The target was glycerol-3-phosphate dehydrogenase from Pseudomonadota.

Target sequence: MQLGGAVKNVIAIGAGMSDGIGFGANARTALITRGLTEMSRLGAALGADPATFMGMAGLGDLVLTCTDNQSRNRRFGMMLGQGMDVKGAQDKIGQVVEGYRNTKEVRELAHRFGVEMPITEEIYQVLYCGKNAREAALTLLGRARKEELSRH

Starting minibinder sequence: SKERMEEKKRAVLQFAKNYAILIAQADISDEKKRKKMISRVKKANPEELLELLIELLEYVKKYSGHKEDQELLRVLIYATKILIAS

Predicted structure:
């Protein structure tokens, strides 16, 4: 399912951003889990069975690539979290970062079906609206609990 | 390959455990119960983890009432079922 791949790419950008601003594994884990919750809501609104939306190959790939610095989506997010602007990060990677386009596509679909996807929305604001990546990450972390905010 | 799929399975198992521990830390106020749940989660195989996640969901529904954590636990239950079936 192409939608599952698109949401995976968006979550990977978010995971990179979180790491890039200096948060640790607990924040990354929480972001992935909340991102999967957003995907589940979108799948349900589209009439899909959430259980079939992403199989083990897709879910396993997501979890592994959120810590794999070879992922272009994760590297893109990392550069943004470290303070690089969108164009500079795209130029430095030099290859297509699918999550850039996927963020807009997923947001448009979420809007059409009335689905709340806060992670996707914040990433869209960074990528397309000039929002500072640190500010976006802090907005997302405003939903976090203290155990998730470890900087290890 | 088989080795790559097993790596994915281990990663998913550890991912589900990590977040279950965070929820237990946040939502179980009784220190003895919290420590027991965390210890059980750390040692669980996939089938045991599924049972623990359901137990934790019931605890959150009854005592915490935290709606977001209930949704997050359902996601973890889904991920664990995929792991068991794979």

All structures and outcomes were computed rather than measured, with each substitution judged from a prediction of the interface.

The first variant carried L72N, in helix 4 of the binder, and predicted affinity stayed about the same. Leu72 had rested against target Thr33 and Arg34. Asn72 kept Thr33, gave up Arg34 and formed a hydrogen bond with target Thr37, while binder Leu76 also reached Thr33. The gains and the loss may have cancelled, and the starting design remained the current lead.

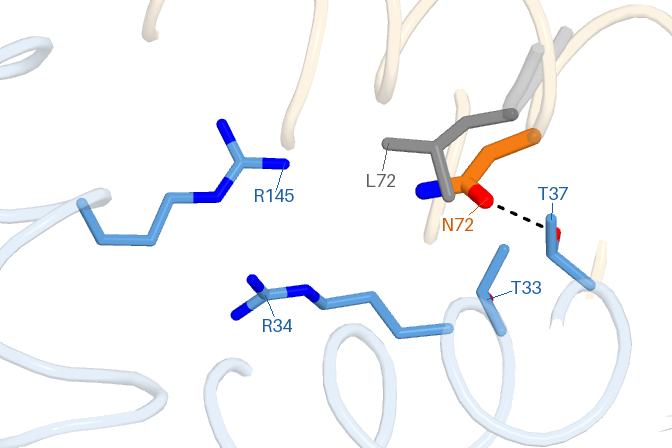
L72N is shown with the old side chain in gray, the new one in orange, and target Thr33, Arg34, Thr37 and Arg145 in blue. The close-ups each come from a single predicted structure, whose polar contacts are dashed; only those that persist from model to model count as bonds in the text.

With L50K, in binder helix 3, predicted affinity fell. Neither leucine nor lysine made a lasting contact with the target, so the interface offered no explanation. A charge in place of a hydrophobic side chain may have disturbed the binder's own fold. Leu50 was retained.

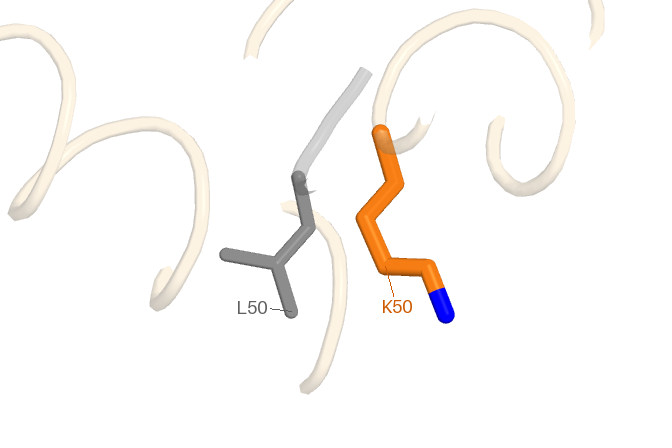
L50K is shown with no target residue near enough to draw.

K8Y, in binder helix 1, raised predicted affinity. Lys8 had lain against target Gly60 and formed a salt bridge with Asp61. Tyr8 kept Gly60 and spread across target Met56, Ala57 and Leu64. The lysine's salt bridge disappeared, as did the one from binder Arg4 to Asp61. Glycine leaves room on a helix surface for a flat ring, and covering this largely nonpolar patch probably outweighed the lost charge pairs. The variant became the current lead.

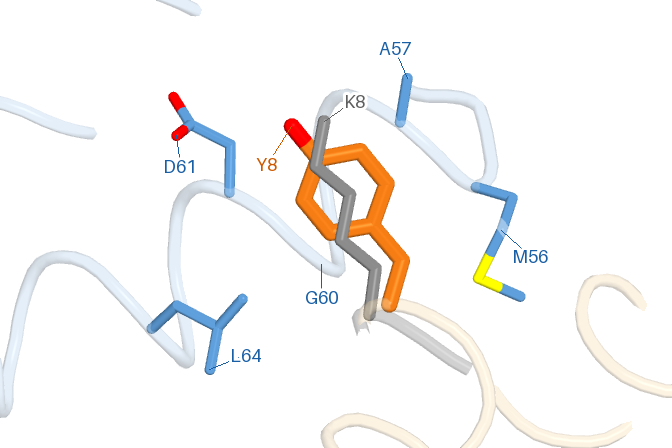
K8Y is shown beside target Met56, Ala57, Gly60, Asp61 and Leu64.

The substitution L22H, farther along helix 1, was expected to hurt binding badly. Leu22 had touched target Asn26 and Glu147, but with histidine the binder could not be placed reliably, leaving no new contacts to compare. Even polar residues offer carbon atoms for packing, and leucine may have fitted them better than a rigid, polar ring. The substitution was dropped.

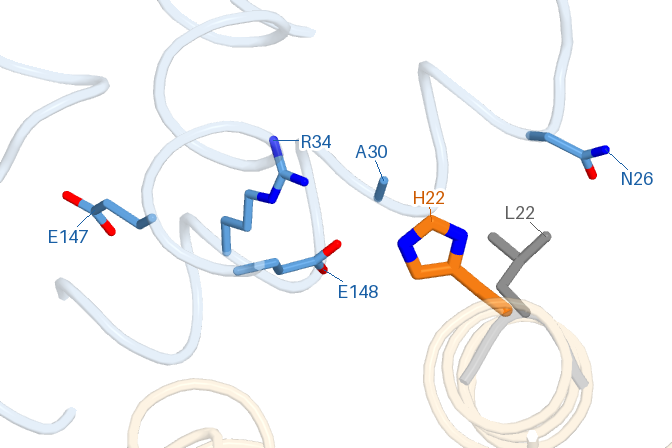
L22H is shown with target Asn26, Ala30, Arg34, Glu147 and Glu148.

L72N was tried again, now alongside Tyr8, and predicted affinity rose. As before, Asn72 kept target Thr33 and traded Arg34 for a hydrogen bond to Thr37, and binder Leu76 met Thr33. This time binder Asp27 also gained a salt bridge with target Arg145, while binder Tyr19 lost target Ala30 and its hydrogen bond to Glu148, and binder Leu22 lost target Glu147. The local contacts could not explain the different outcome, though Tyr8 may have seated the binder in a way that suited asparagine. The current lead now carried K8Y+L72N.

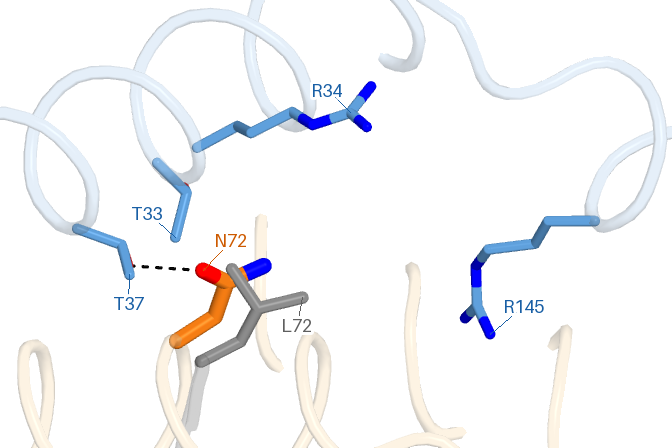
L72N is shown in the Tyr8 design, near target Thr33, Arg34, Thr37 and Arg145.

A79T, in helix 4, sent predicted affinity sharply down. Ala79 had only grazed target Leu59, whereas Thr79 pressed against it, and binder Tyr19 regained target Ala30. The added contact evidently did not help. A branched side chain bearing a hydroxyl may have been too bulky or too polar beside that leucine, and Ala79 was kept.

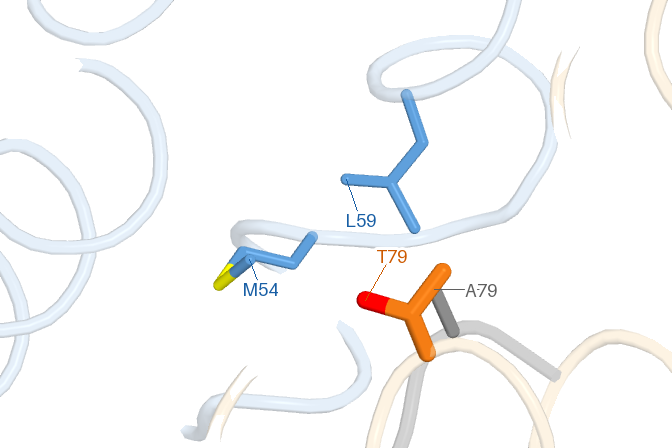
A79T is shown next to target Met54 and Leu59.

After Y8I, predicted affinity fell steeply. In the current lead, Tyr8 covered target Met56, Ala57, Gly60, Asp61 and Leu64, but Ile8 reached only Met56. Binder Met5 also lost target Met56, and binder Tyr19 lost target Thr29. Taken with the earlier lysine, this suggested that the position needed the reach and breadth of a ring, which hydrophobicity alone could not replace. Tyr8 stayed.

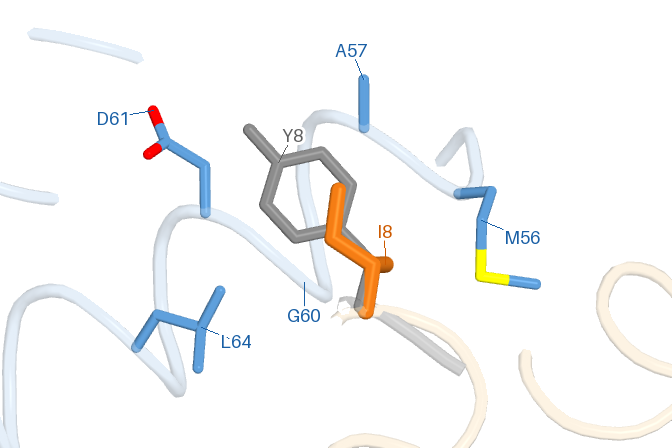
Y8I is shown against target Met56, Ala57, Gly60, Asp61 and Leu64.

The variant with Y78F, in helix 4, had lower predicted affinity. Tyr78 had leaned on target Pro50 and formed a hydrogen bond with the backbone of Ala51. Phe78 touched both residues but lacked the hydroxyl for that bond, which was the likely cost. A renewed contact between binder Tyr19 and target Ala30 did not compensate, and the variant was set aside.

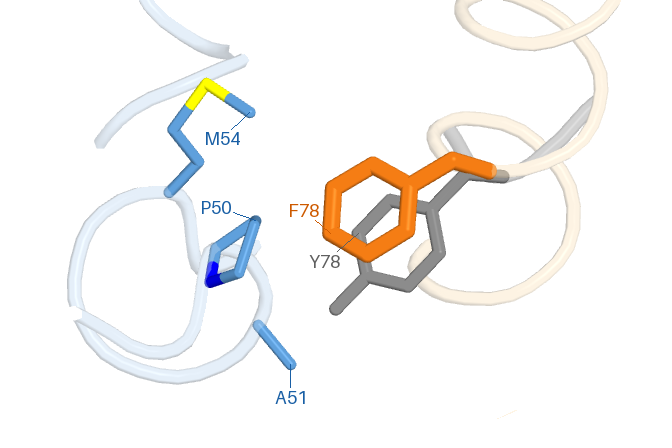
Y78F is shown with target Pro50, Ala51 and Met54.

N72A was expected to hurt binding severely. Asn72 had contacted target Thr33 and hydrogen-bonded to Thr37, whereas alanine scarcely reached either. The salt bridge from binder Asp27 to target Arg145 also vanished. Leucine had at least supplied packing here, so alanine probably suffered from offering neither bulk nor a polar partner. The current lead was unchanged.

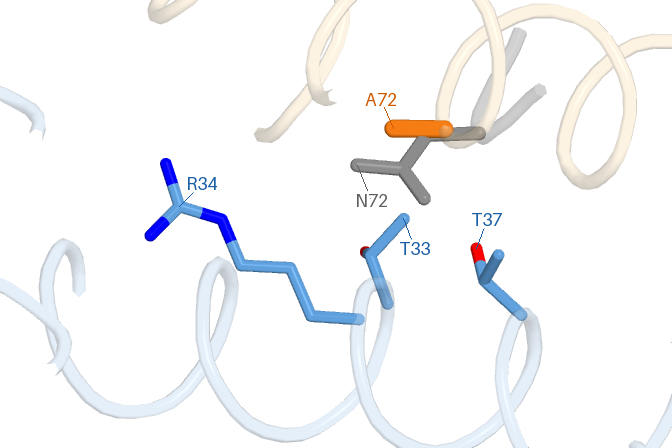
N72A is shown facing target Thr33, Arg34 and Thr37.

L83K, near the end of helix 4, produced a large fall in predicted affinity. Leu83 had sat against target Met56, while Lys83 found no consistent partner. Binder Ile82 lost Met56 too, and binder Leu76 and Asp27 parted from target Thr33 and Arg145, respectively, although binder Phe15 gained target Leu59. A charge beside the nonpolar methionine may have loosened the seating of the whole helix. Leu83 was retained.

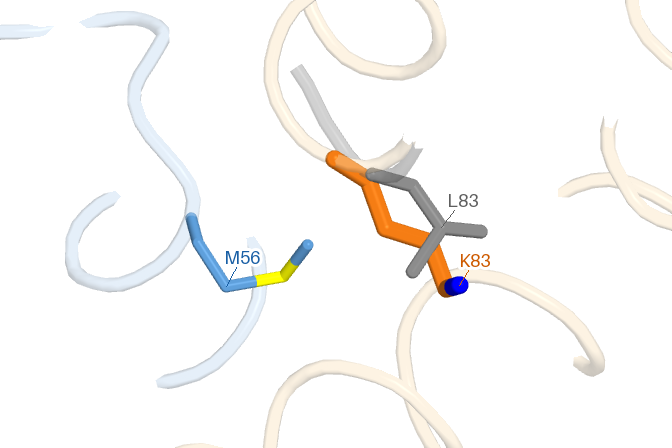
L83K is shown beside target Met56.

A16L, in helix 1, was expected to help binding. Neither Ala16 nor Leu16 held a contact with the target. Elsewhere, binder Asp69 gained a salt bridge with target Arg143, binder Asp27 lost its bridge to target Arg145, and binder Tyr19 left target Thr29. These shifts gave no clear explanation, but the larger side chain might have improved packing within the binder. The current lead became K8Y+A16L+L72N.

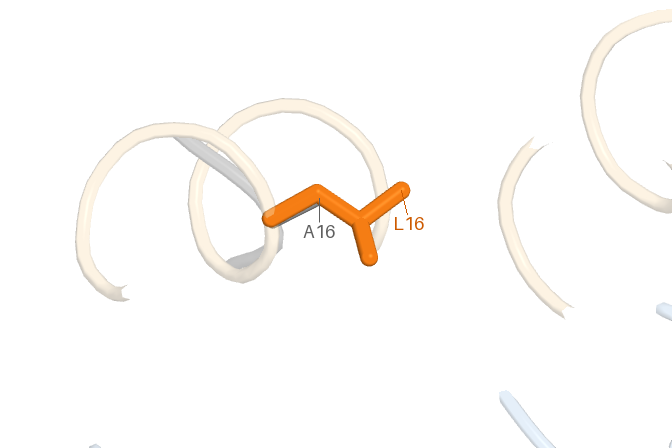
A16L is shown without target residues, as none lay close enough.

When N72A was repeated on this design, predicted affinity again fell sharply. Asn72 had still touched target Thr33 and hydrogen-bonded to Thr37, whereas the alanine variant yielded no dependable bound arrangement. Leu16 had apparently not made those interactions dispensable, and Asn72 stayed.

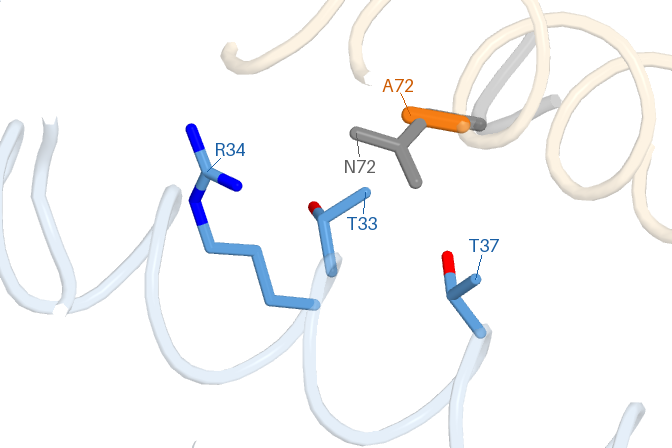
N72A is shown in the Leu16 design, near target Thr33, Arg34 and Thr37.

L22S lowered predicted affinity greatly. In the current lead, Leu22 lay against target Asn26 and Thr29, but with serine the binder's placement became uncertain. Although serine could in principle hydrogen-bond to such neighbours, it probably removed too much nonpolar surface. The substitution was not kept.

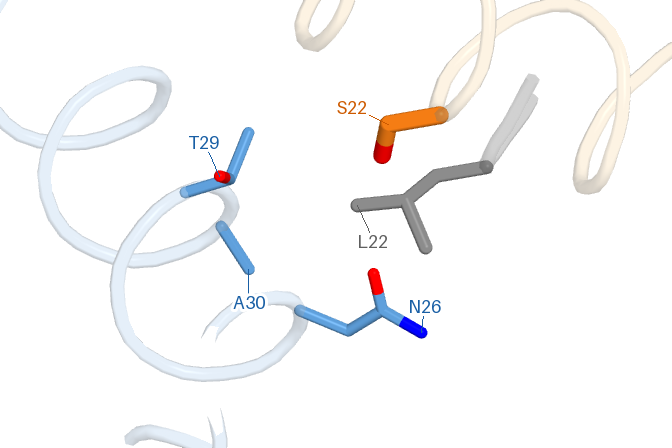
L22S is shown with target Asn26, Thr29 and Ala30.

L22Q was likewise expected to hurt a great deal. Glutamine is nearer to leucine in size, yet no trustworthy complex emerged to show whether it could reach target Asn26 and Thr29. Histidine, serine and glutamine differed in shape but were all polar, suggesting that leucine's hydrophobic character mattered. Leu22 remained in the current lead.

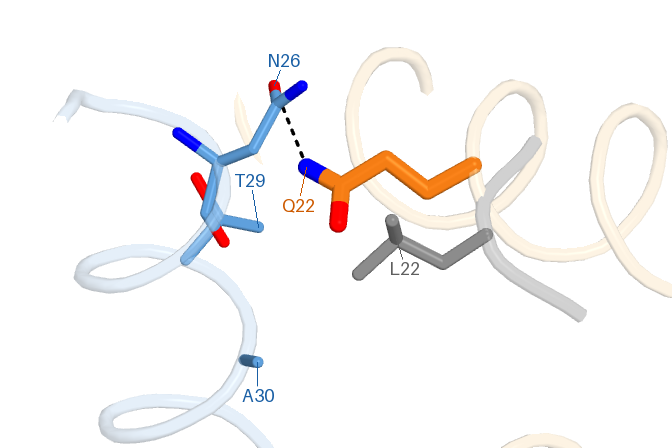
L22Q is shown alongside target Asn26, Thr29 and Ala30.

With N18L, in helix 1, predicted affinity fell heavily. Both Asn18 and Leu18 touched target Thr29, so the contacts did not account for the difference. The amide may have suited a partly exposed position better than a hydrocarbon did. The variant was discarded.

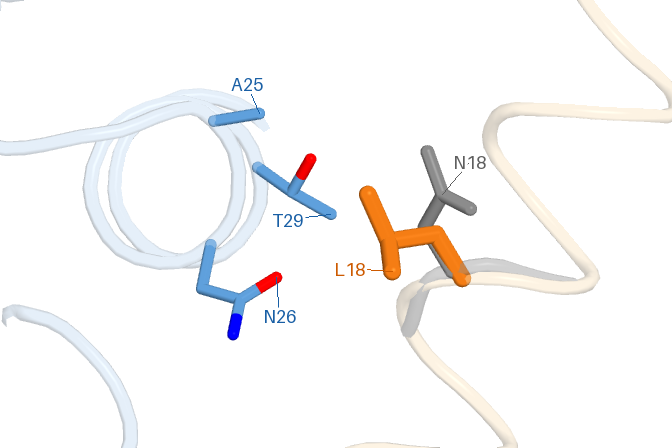
N18L is shown near target Ala25, Asn26 and Thr29.

Y19A, at the neighbouring position, brought a rise in predicted affinity. Tyr19 had rested on target Thr33, whereas Ala19 only brushed Thr29 and Thr33. Binder Asn18 lost target Thr29, and binder Asp69 lost its salt bridge with target Arg143. These losses did not explain the improvement. The tyrosine had already shed most of its original partners, and removing its bulk may have let the helices settle more comfortably. This variant became the current lead.

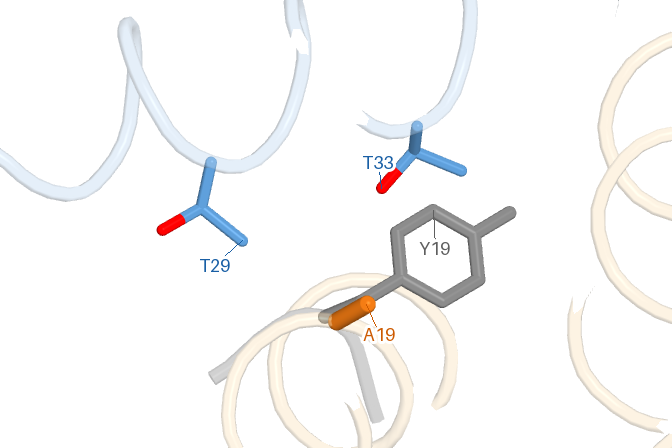
Y19A is shown opposite target Thr29 and Thr33.

The best design overall carried K8Y+A16L+Y19A+L72N. Its interface was modelled with confidence, and its predicted affinity was far above that of the starting design.

Final sequence: SKERMEEYKRAVLQFLKNAAILIAQADISDEKKRKKMISRVKKANPEELLELLIELLEYVKKYSGHKEDQENLRVLIYATKILIAS

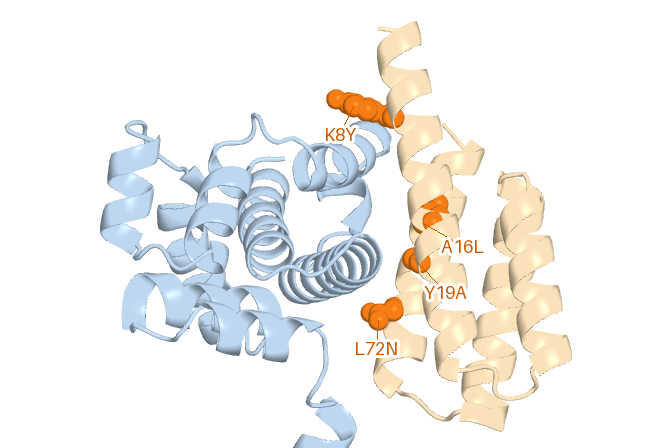
The whole final complex is shown with the target in pale blue, the binder in pale orange and the substituted side chains as orange spheres.

Overall, the predictions favored a binder that laid helices 1 and 4 across the target's nonpolar surface from Met56 to Leu64. They preferred a broad aromatic side chain at binder position 8, a small one at 79 and a hydrophobic one at 83. Binder Val12, Phe15 and Ile82 added packing, and binder Glu68 and Glu71 paired with target Arg34 and Arg41, although none of these was varied. Polar groups were favored where they had a definite partner, with binder Asn72 bonding to target Thr37 (a gain once Tyr8 was present) and binder Tyr78 to the backbone of target Ala51.

Near target Asn26, Thr29 and Thr33, the predictions favored leucine at binder position 22, asparagine at 18 and alanine at 19, and away from the interface they preferred leucine at 16 and 50. They argued against polar replacements at 22, lysine at 50 or 83, isoleucine at 8, leucine at 18, threonine at 79, and stripping the hydrogen-bonding groups from Asn72 or Tyr78.